Interviewer: The target is a response regulatory domain-containing protein.

Target sequence: MTDKIYILVAEDDADDRYLLETAFTEKGFKEKLTFVENGVELMDHLKRIHPGASSTEGPLPCFIMLDLNMPKKDGREVLKEIKEDPRYKKIPVIVFTTTKNEQEISRCYELGANTYVVKPVGFESLLQTIEDIRTYWFKTARRPQ

Starting minibinder sequence: NPSDELEAIYLKTKELAVEAVKKGSSKPAIDYYYKNLEIIQQSPEWKSAITDVIWTAYERGKALLQ

In silico complex, binder last:
Amino acid sequence: MTDKIYILVAEDDADDRYLLETAFTEKGFKEKLTFVENGVELMDHLKRIHPGASSTEGPLPCFIMLDLNMPKKDGREVLKEIKEDPRYKKIPVIVFTTTKNEQEISRCYELGANTYVVKPVGFESLLQTIEDIRTYWFKTARRPQ
Amino acid sequence: NPSDELEAIYLKTKELAVEAVKKGSSKPAIDYYYKNLEIIQQSPEWKSAITDVIWTAYERGKALLQ
């Protein structure tokens, strides 16, 4: 049985989701991206993979990429909920969003974010940033080929 | 001449970028970029021009969603 290795991406913008997907393809990254489009869908996904006798979903994601500006359930609310839940708090959360506000950055770290990354301006810069995120978070994970 | 081919790719990308703004999806322009990536990558100057067109359409599309 092959372990399922995936990244959970919470992003409501279809272009941003497609950019992430194609960046992984261009760089030859083999990790699966699983997308949710809002905070409600994100929390529903995590609840379905609850490790119990009846779980049908499979493993926890390797990490979560979280855009803060999502409809329905705010990304900050989601971050807090994940980090307050002993089932999920171990999952690294990388905030990947447009806001550069220092108070917002500080708040996300206080809520338990593992990393805060500001989406850069420019197509090539965005692709490089995605590569940097993947490289960093998988450098110490010795992934099977 | 590879420059002529790159210029043709640039002009087609601009056409797709206009459609991207109208339709709210940059996917066709991004697909076209990757379809032609092998030749685009040979010229950093043209790569930059082409990716700037895609980025402009992407940013304009996001602004219109506000």

Designer: All structures and binding outcomes here are computed predictions, not laboratory measurements.

Interviewer: The first mutant carries D31E, in the binder's second helix. What does Asp31 touch, and how does the edit fare?

Designer: The starting design has no reliable placement on the target, so its contacts are unknown. The mutant underperforms it in silico and is not reliably placed either. Glutamate keeps the charge and adds one carbon, but no contacts explain why that matters.

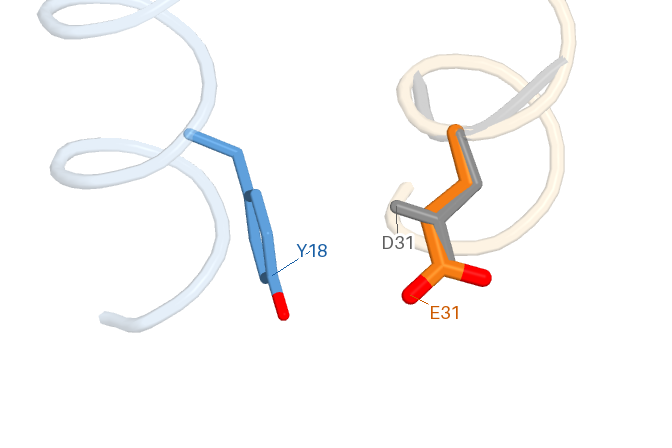
D31E near target Tyr18, with the old side chain in gray, the new one in orange and the target residue in blue. Dashes in these pictures mark polar contacts in a single prediction; the text counts only contacts that most of the models share.

Interviewer: What about Y34K, on the same helix?

Designer: Binder Tyr34 has no partner I can name in the starting design. Trading its aromatic ring for a flexible, positively charged chain is expected to hurt. The binding arrangement stays uncertain, leaving the cause open, and the edit is dropped.

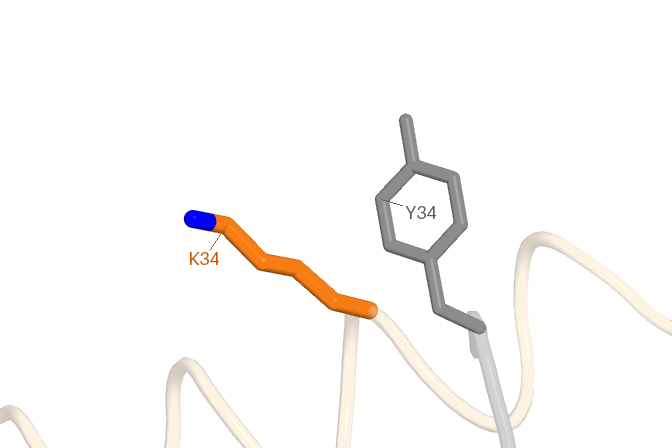
The Y34K edit on the binder.

Interviewer: And L37E, a turn further along?

Designer: The contacts of binder Leu37 are likewise unknown, and this mutant is predicted to bind more weakly than the start. An acid replaces a hydrophobic side chain, but without a dependable complex I cannot say what it meets. Leucine stays.

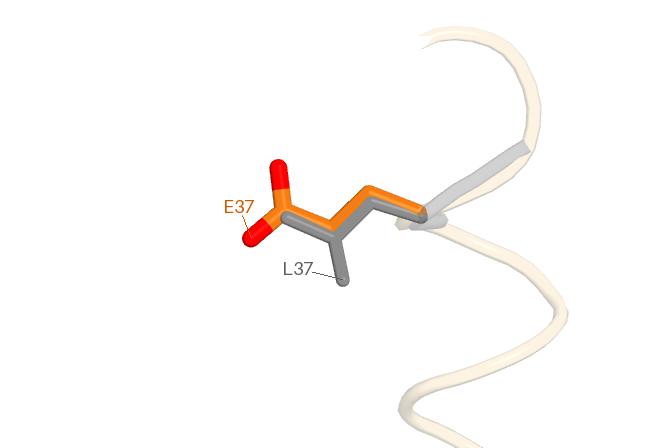
The L37E edit on the binder.

Interviewer: What does Y58K do in the binder's third helix?

Designer: Binder Tyr58 cannot be assigned contacts in the starting design either. With lysine there, the modelled interaction gets weaker. The placement is still too doubtful to supply a reason, and the start remains the best design so far.

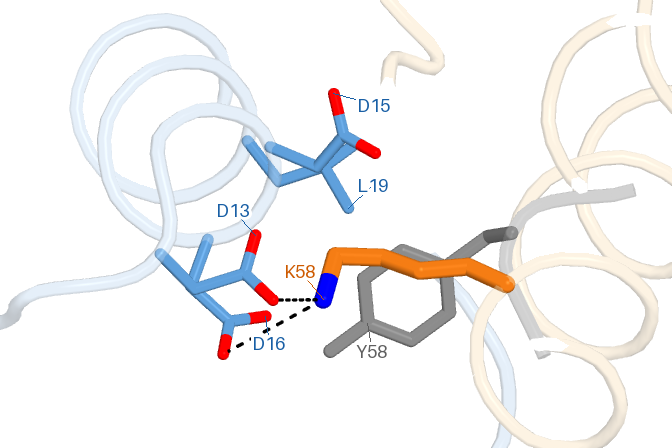
Y58K with target Asp13, Asp15, Asp16 and Leu19.

Interviewer: Back in the second helix, how does I30L fare?

Designer: Binder Ile30 has no trustworthy contacts to compare against. The mutant outperforms the start in silico and becomes the best design so far. The binder now takes a definite position, with its Leu30 resting against Tyr18, Leu19 and Thr22 on a target helix. Leucine branches further from the backbone than isoleucine and generally suits helices better, so it may both fit this patch and steady the binder.

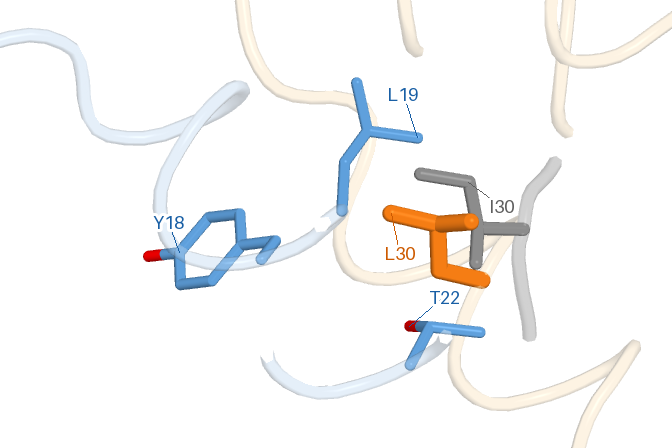
I30L with target Tyr18, Leu19 and Thr22.

Interviewer: With Leu30 in the binder, what happens with S26L?

Designer: Binder Ser26, near the start of the second helix, hydrogen-bonds to target Asp15 through both backbone and side chain. The mutant is predicted to bind far more tightly. Leu26 keeps the backbone bond and lies against target Asp15 and Leu19. Extending the hydrophobic cover over Leu19 probably outweighs the lost side-chain bond. The best design so far now carries I30L and S26L.

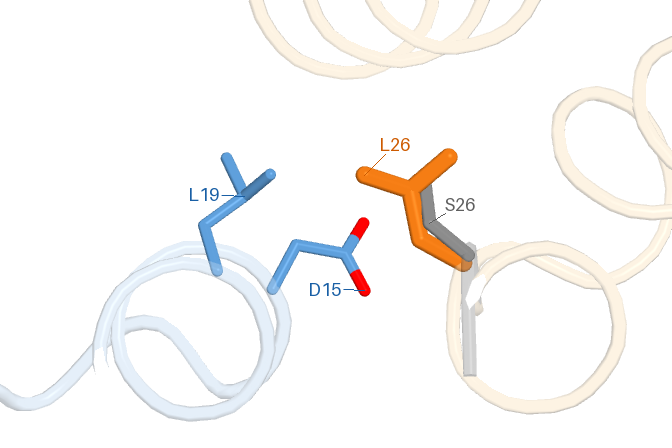
S26L with target Asp15 and Leu19.

Interviewer: Binder Leu30 touches target Tyr18, Leu19 and Thr22. What does L30R do?

Designer: The modelled interaction gets much weaker, so leucine stays. With arginine, the binder has no clear position on the target. A long, charged side chain is probably a poor match for this largely nonpolar patch, where it would have to shed water with little in return.

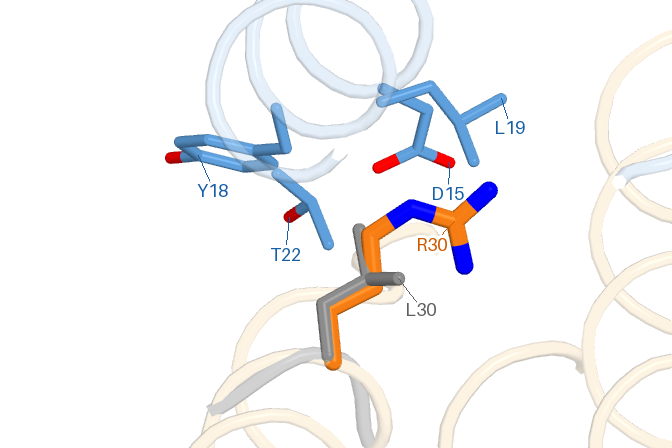
L30R with target Asp15, Tyr18, Leu19 and Thr22.

Interviewer: How about L37A?

Designer: In the best design so far, binder Leu37 leans against target Glu26. The edit is expected to hurt a great deal and is not kept. Ala37 makes no consistent contact with the target, probably because it is too short. Glutamate also underperforms at this position, in the starting design, which suggests a need for nonpolar bulk beside the target's acidic side chain.

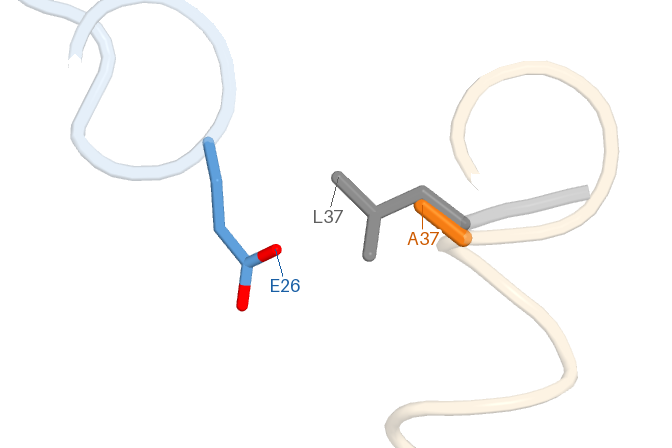
L37A with target Glu26.

Interviewer: Binder Leu26 covers target Asp15 and Leu19 and bonds to Asp15 through the backbone. What comes of L26H?

Designer: This mutant underperforms the best design so far by a wide margin in silico, and it is set aside. Its docking is too uncertain to give contacts. Histidine's flat, polar ring may be unable to settle against target Leu19 as leucine does.

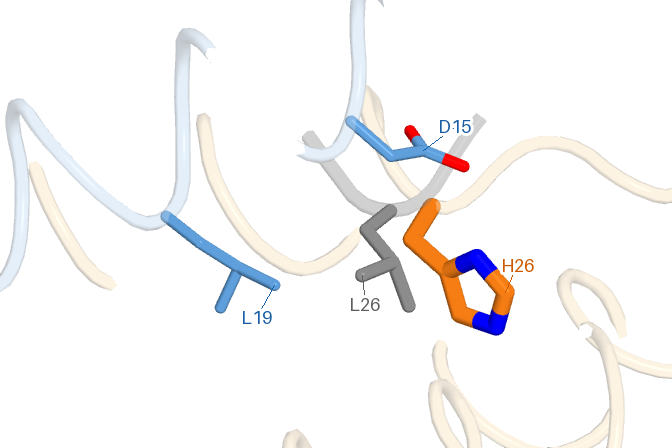
L26H with target Asp15 and Leu19.

Interviewer: What is the picture for Y33M, in the middle of the second helix?

Designer: Binder Tyr33 sits against target Thr22, Glu26 and Phe123, and hydrogen-bonds to that glutamate. Predicted binding is far weaker with methionine, so tyrosine stays. No dependable complex emerges. Methionine has neither the ring nor the hydroxyl, and either loss could be responsible.

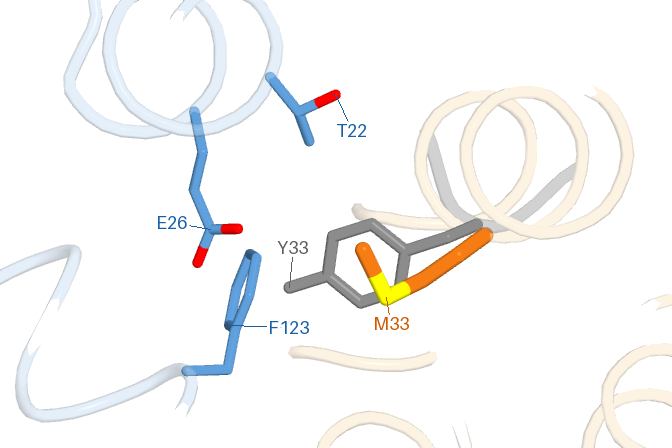
Y33M with target Thr22, Glu26 and Phe123.

Interviewer: And K27I, earlier in that helix?

Designer: Binder Lys27 lies against target Tyr18. Isoleucine is expected to hurt badly and is not carried forward. The mutant's position on the target is unresolved. Lysine's long, flexible carbon chain can drape over an aromatic ring while its charge stays in water, and the shorter, branched isoleucine may lack that reach.

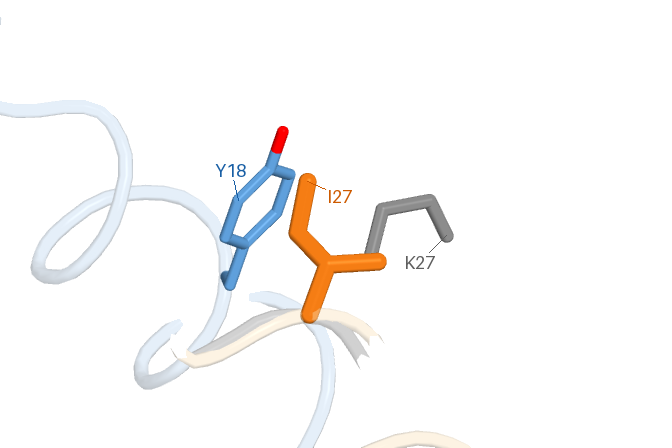
K27I with target Tyr18.

Interviewer: Over in the third helix, what does W55I do?

Designer: Binder Trp55 spans target Leu19, the loop residues Val121 and Gly122, and Phe123. The modelled interaction becomes much weaker with isoleucine, and the edit is dropped. The binder loses its defined placement, plausibly because a small aliphatic side chain cannot bridge helix and loop as the broad indole ring does.

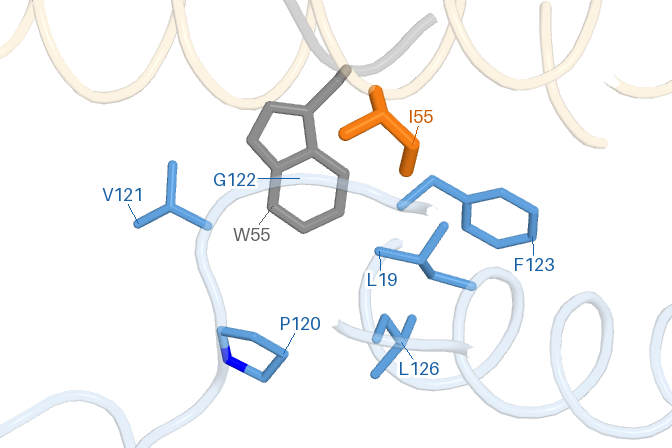
W55I with target Leu19, Pro120, Val121, Gly122, Phe123 and Leu126.

Interviewer: Returning to binder Leu26, against target Asp15 and Leu19, how does L26K fare?

Designer: It is predicted to bind far more weakly, so leucine is retained. Lysine could in principle pair with target Asp15, but there is no credible arrangement to show that. Taken with serine and histidine, it suggests that this position gains more from nonpolar packing than from a polar partner for the acid.

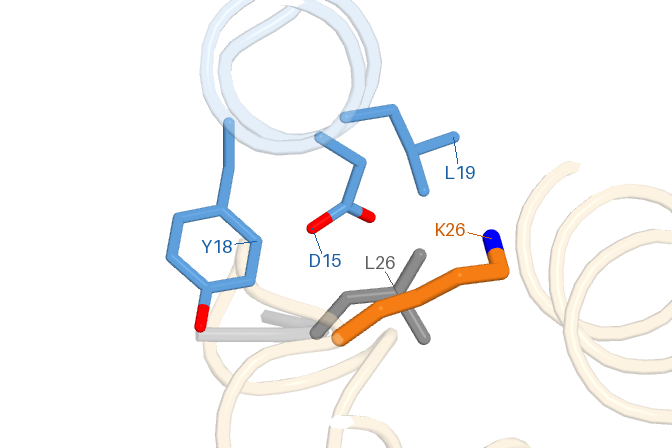
L26K with target Asp15, Tyr18 and Leu19.

Interviewer: What about L30F, where the binder's leucine meets target Tyr18, Leu19 and Thr22?

Designer: The mutant underperforms heavily in silico, leaving the best design so far unchanged. Its contacts cannot be read with confidence. Phenylalanine is hydrophobic too, but its rigid ring may be too large. Since leucine also ranks above isoleucine and arginine, shape seems to matter here along with nonpolar character.

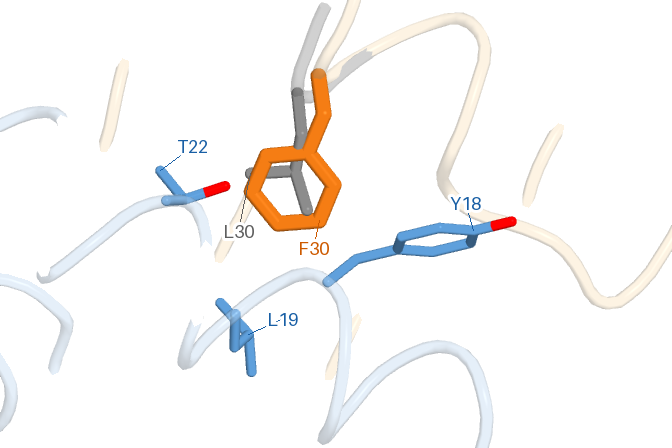
L30F with target Tyr18, Leu19 and Thr22.

Interviewer: How does K47N, in the third helix, compare?

Designer: Binder Lys47 forms salt bridges with target Glu26 and Glu124. The edit is expected to hurt severely, and lysine stays. The mutant has no settled binding position. Asparagine is shorter and neutral, so the likely cost is the loss of charge pairing with this acidic part of the target.

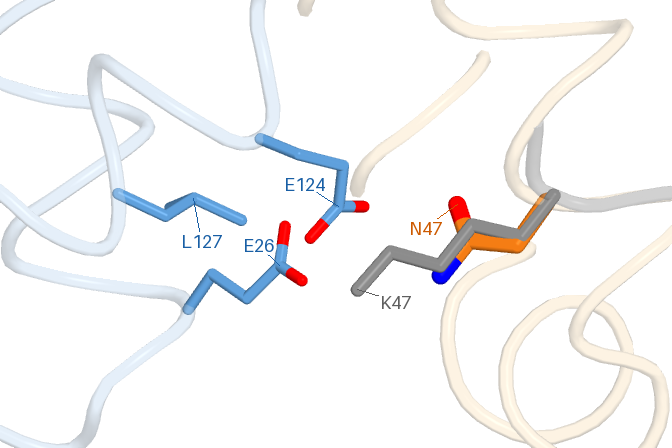
K47N with target Glu26, Glu124 and Leu127.

Interviewer: Binder Trp55 touches target Leu19 and the stretch from Val121 to Phe123. What happens with W55F?

Designer: Predicted binding is much weaker than for the best design so far, which keeps its tryptophan. The mutant's complex is again uncertain. With both phenylalanine and isoleucine falling short, being aromatic or hydrophobic appears insufficient, and the full area of the double ring probably counts.

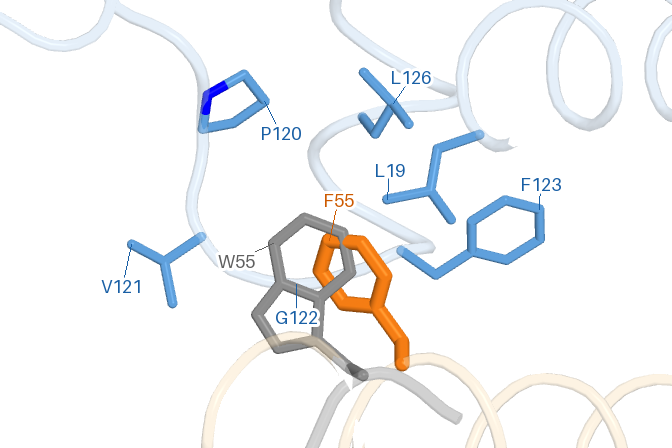
W55F with target Leu19, Pro120, Val121, Gly122, Phe123 and Leu126.

Interviewer: And Y34M, in the second helix?

Designer: In the best design so far, binder Tyr34 touches target Thr25. The modelled interaction gets stronger with methionine, and the edit is kept. Met34 still meets Thr25 and also reaches target Thr22 and Glu26, while binder Gln41 gains a hydrogen bond to Glu26. A flexible, nonpolar chain may follow the target helix more closely than a rigid ring. Flexibility alone seems not to be enough, since lysine here underperforms in the starting design.

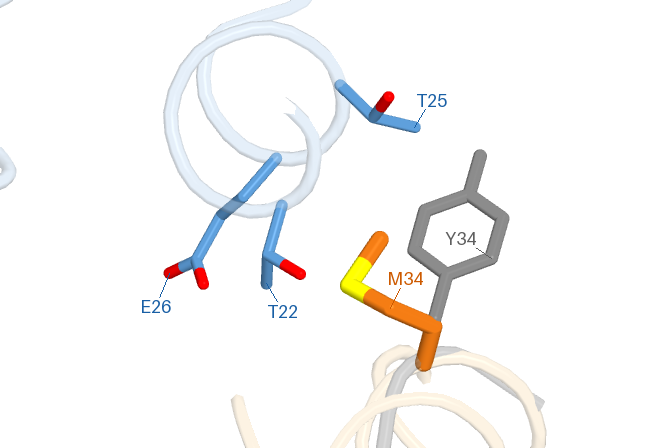
Y34M with target Thr22, Thr25 and Glu26.

Interviewer: Which design ranks highest overall?

Designer: The one combining S26L, I30L and Y34M. It far outperforms the start in silico, and its interface is predicted with confidence.

Its sequence is: NPSDELEAIYLKTKELAVEAVKKGSLKPALDYYMKNLEIIQQSPEWKSAITDVIWTAYERGKALLQ

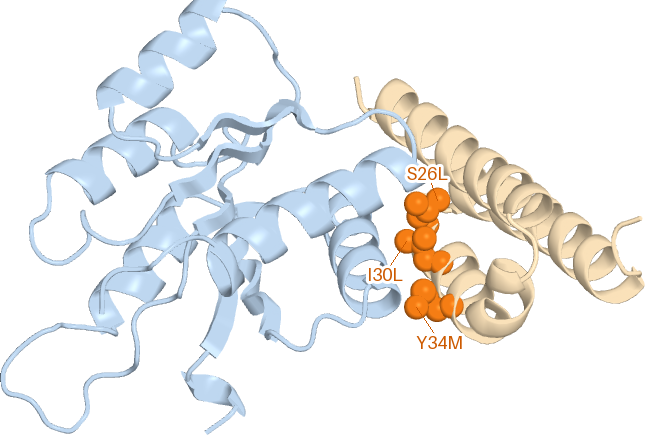
The whole final complex, with the target in pale blue, the binder in pale orange and the side chains changed by S26L, I30L and Y34M as orange spheres.

Interviewer: So what does this target want from a binder?

Designer: The predictions favor closely fitted nonpolar side chains along the target helix that runs from Asp15 to Glu26. On the binder's second helix, that means leucine at 26 and 30, both touching target Leu19, then methionine at 34 and leucine at 37 toward target Glu26. Binder Lys27 offers a long chain to target Tyr18. Large aromatics link this patch to target Phe123, with binder Tyr33 also bonding to target Glu26 and binder Trp55 covering the neighboring target loop.

Polar and positive groups meet the target's acids at either end. Binder Lys47 and Gln41 engage target Glu26, binder Tyr58 hydrogen-bonds to target Asp16 while resting on Asp15 and Leu19, and binder Lys62 pairs with target Asp13 and Asp16. Binder Thr51 adds contact with target Phe123. No mutant changes binder Gln41, Thr51 or Lys62, so their importance is less certain.

As for what to avoid in the binder, the predictions disfavor the polar or charged replacements tried at 26, 30, 34 and 37, isoleucine or phenylalanine at 30, and alanine at 37. They also argue against shrinking Trp55, removing the ring of Tyr33 or Tyr58, lengthening Asp31 to glutamate, or giving up the lysines at 27 and 47 for shorter, neutral side chains.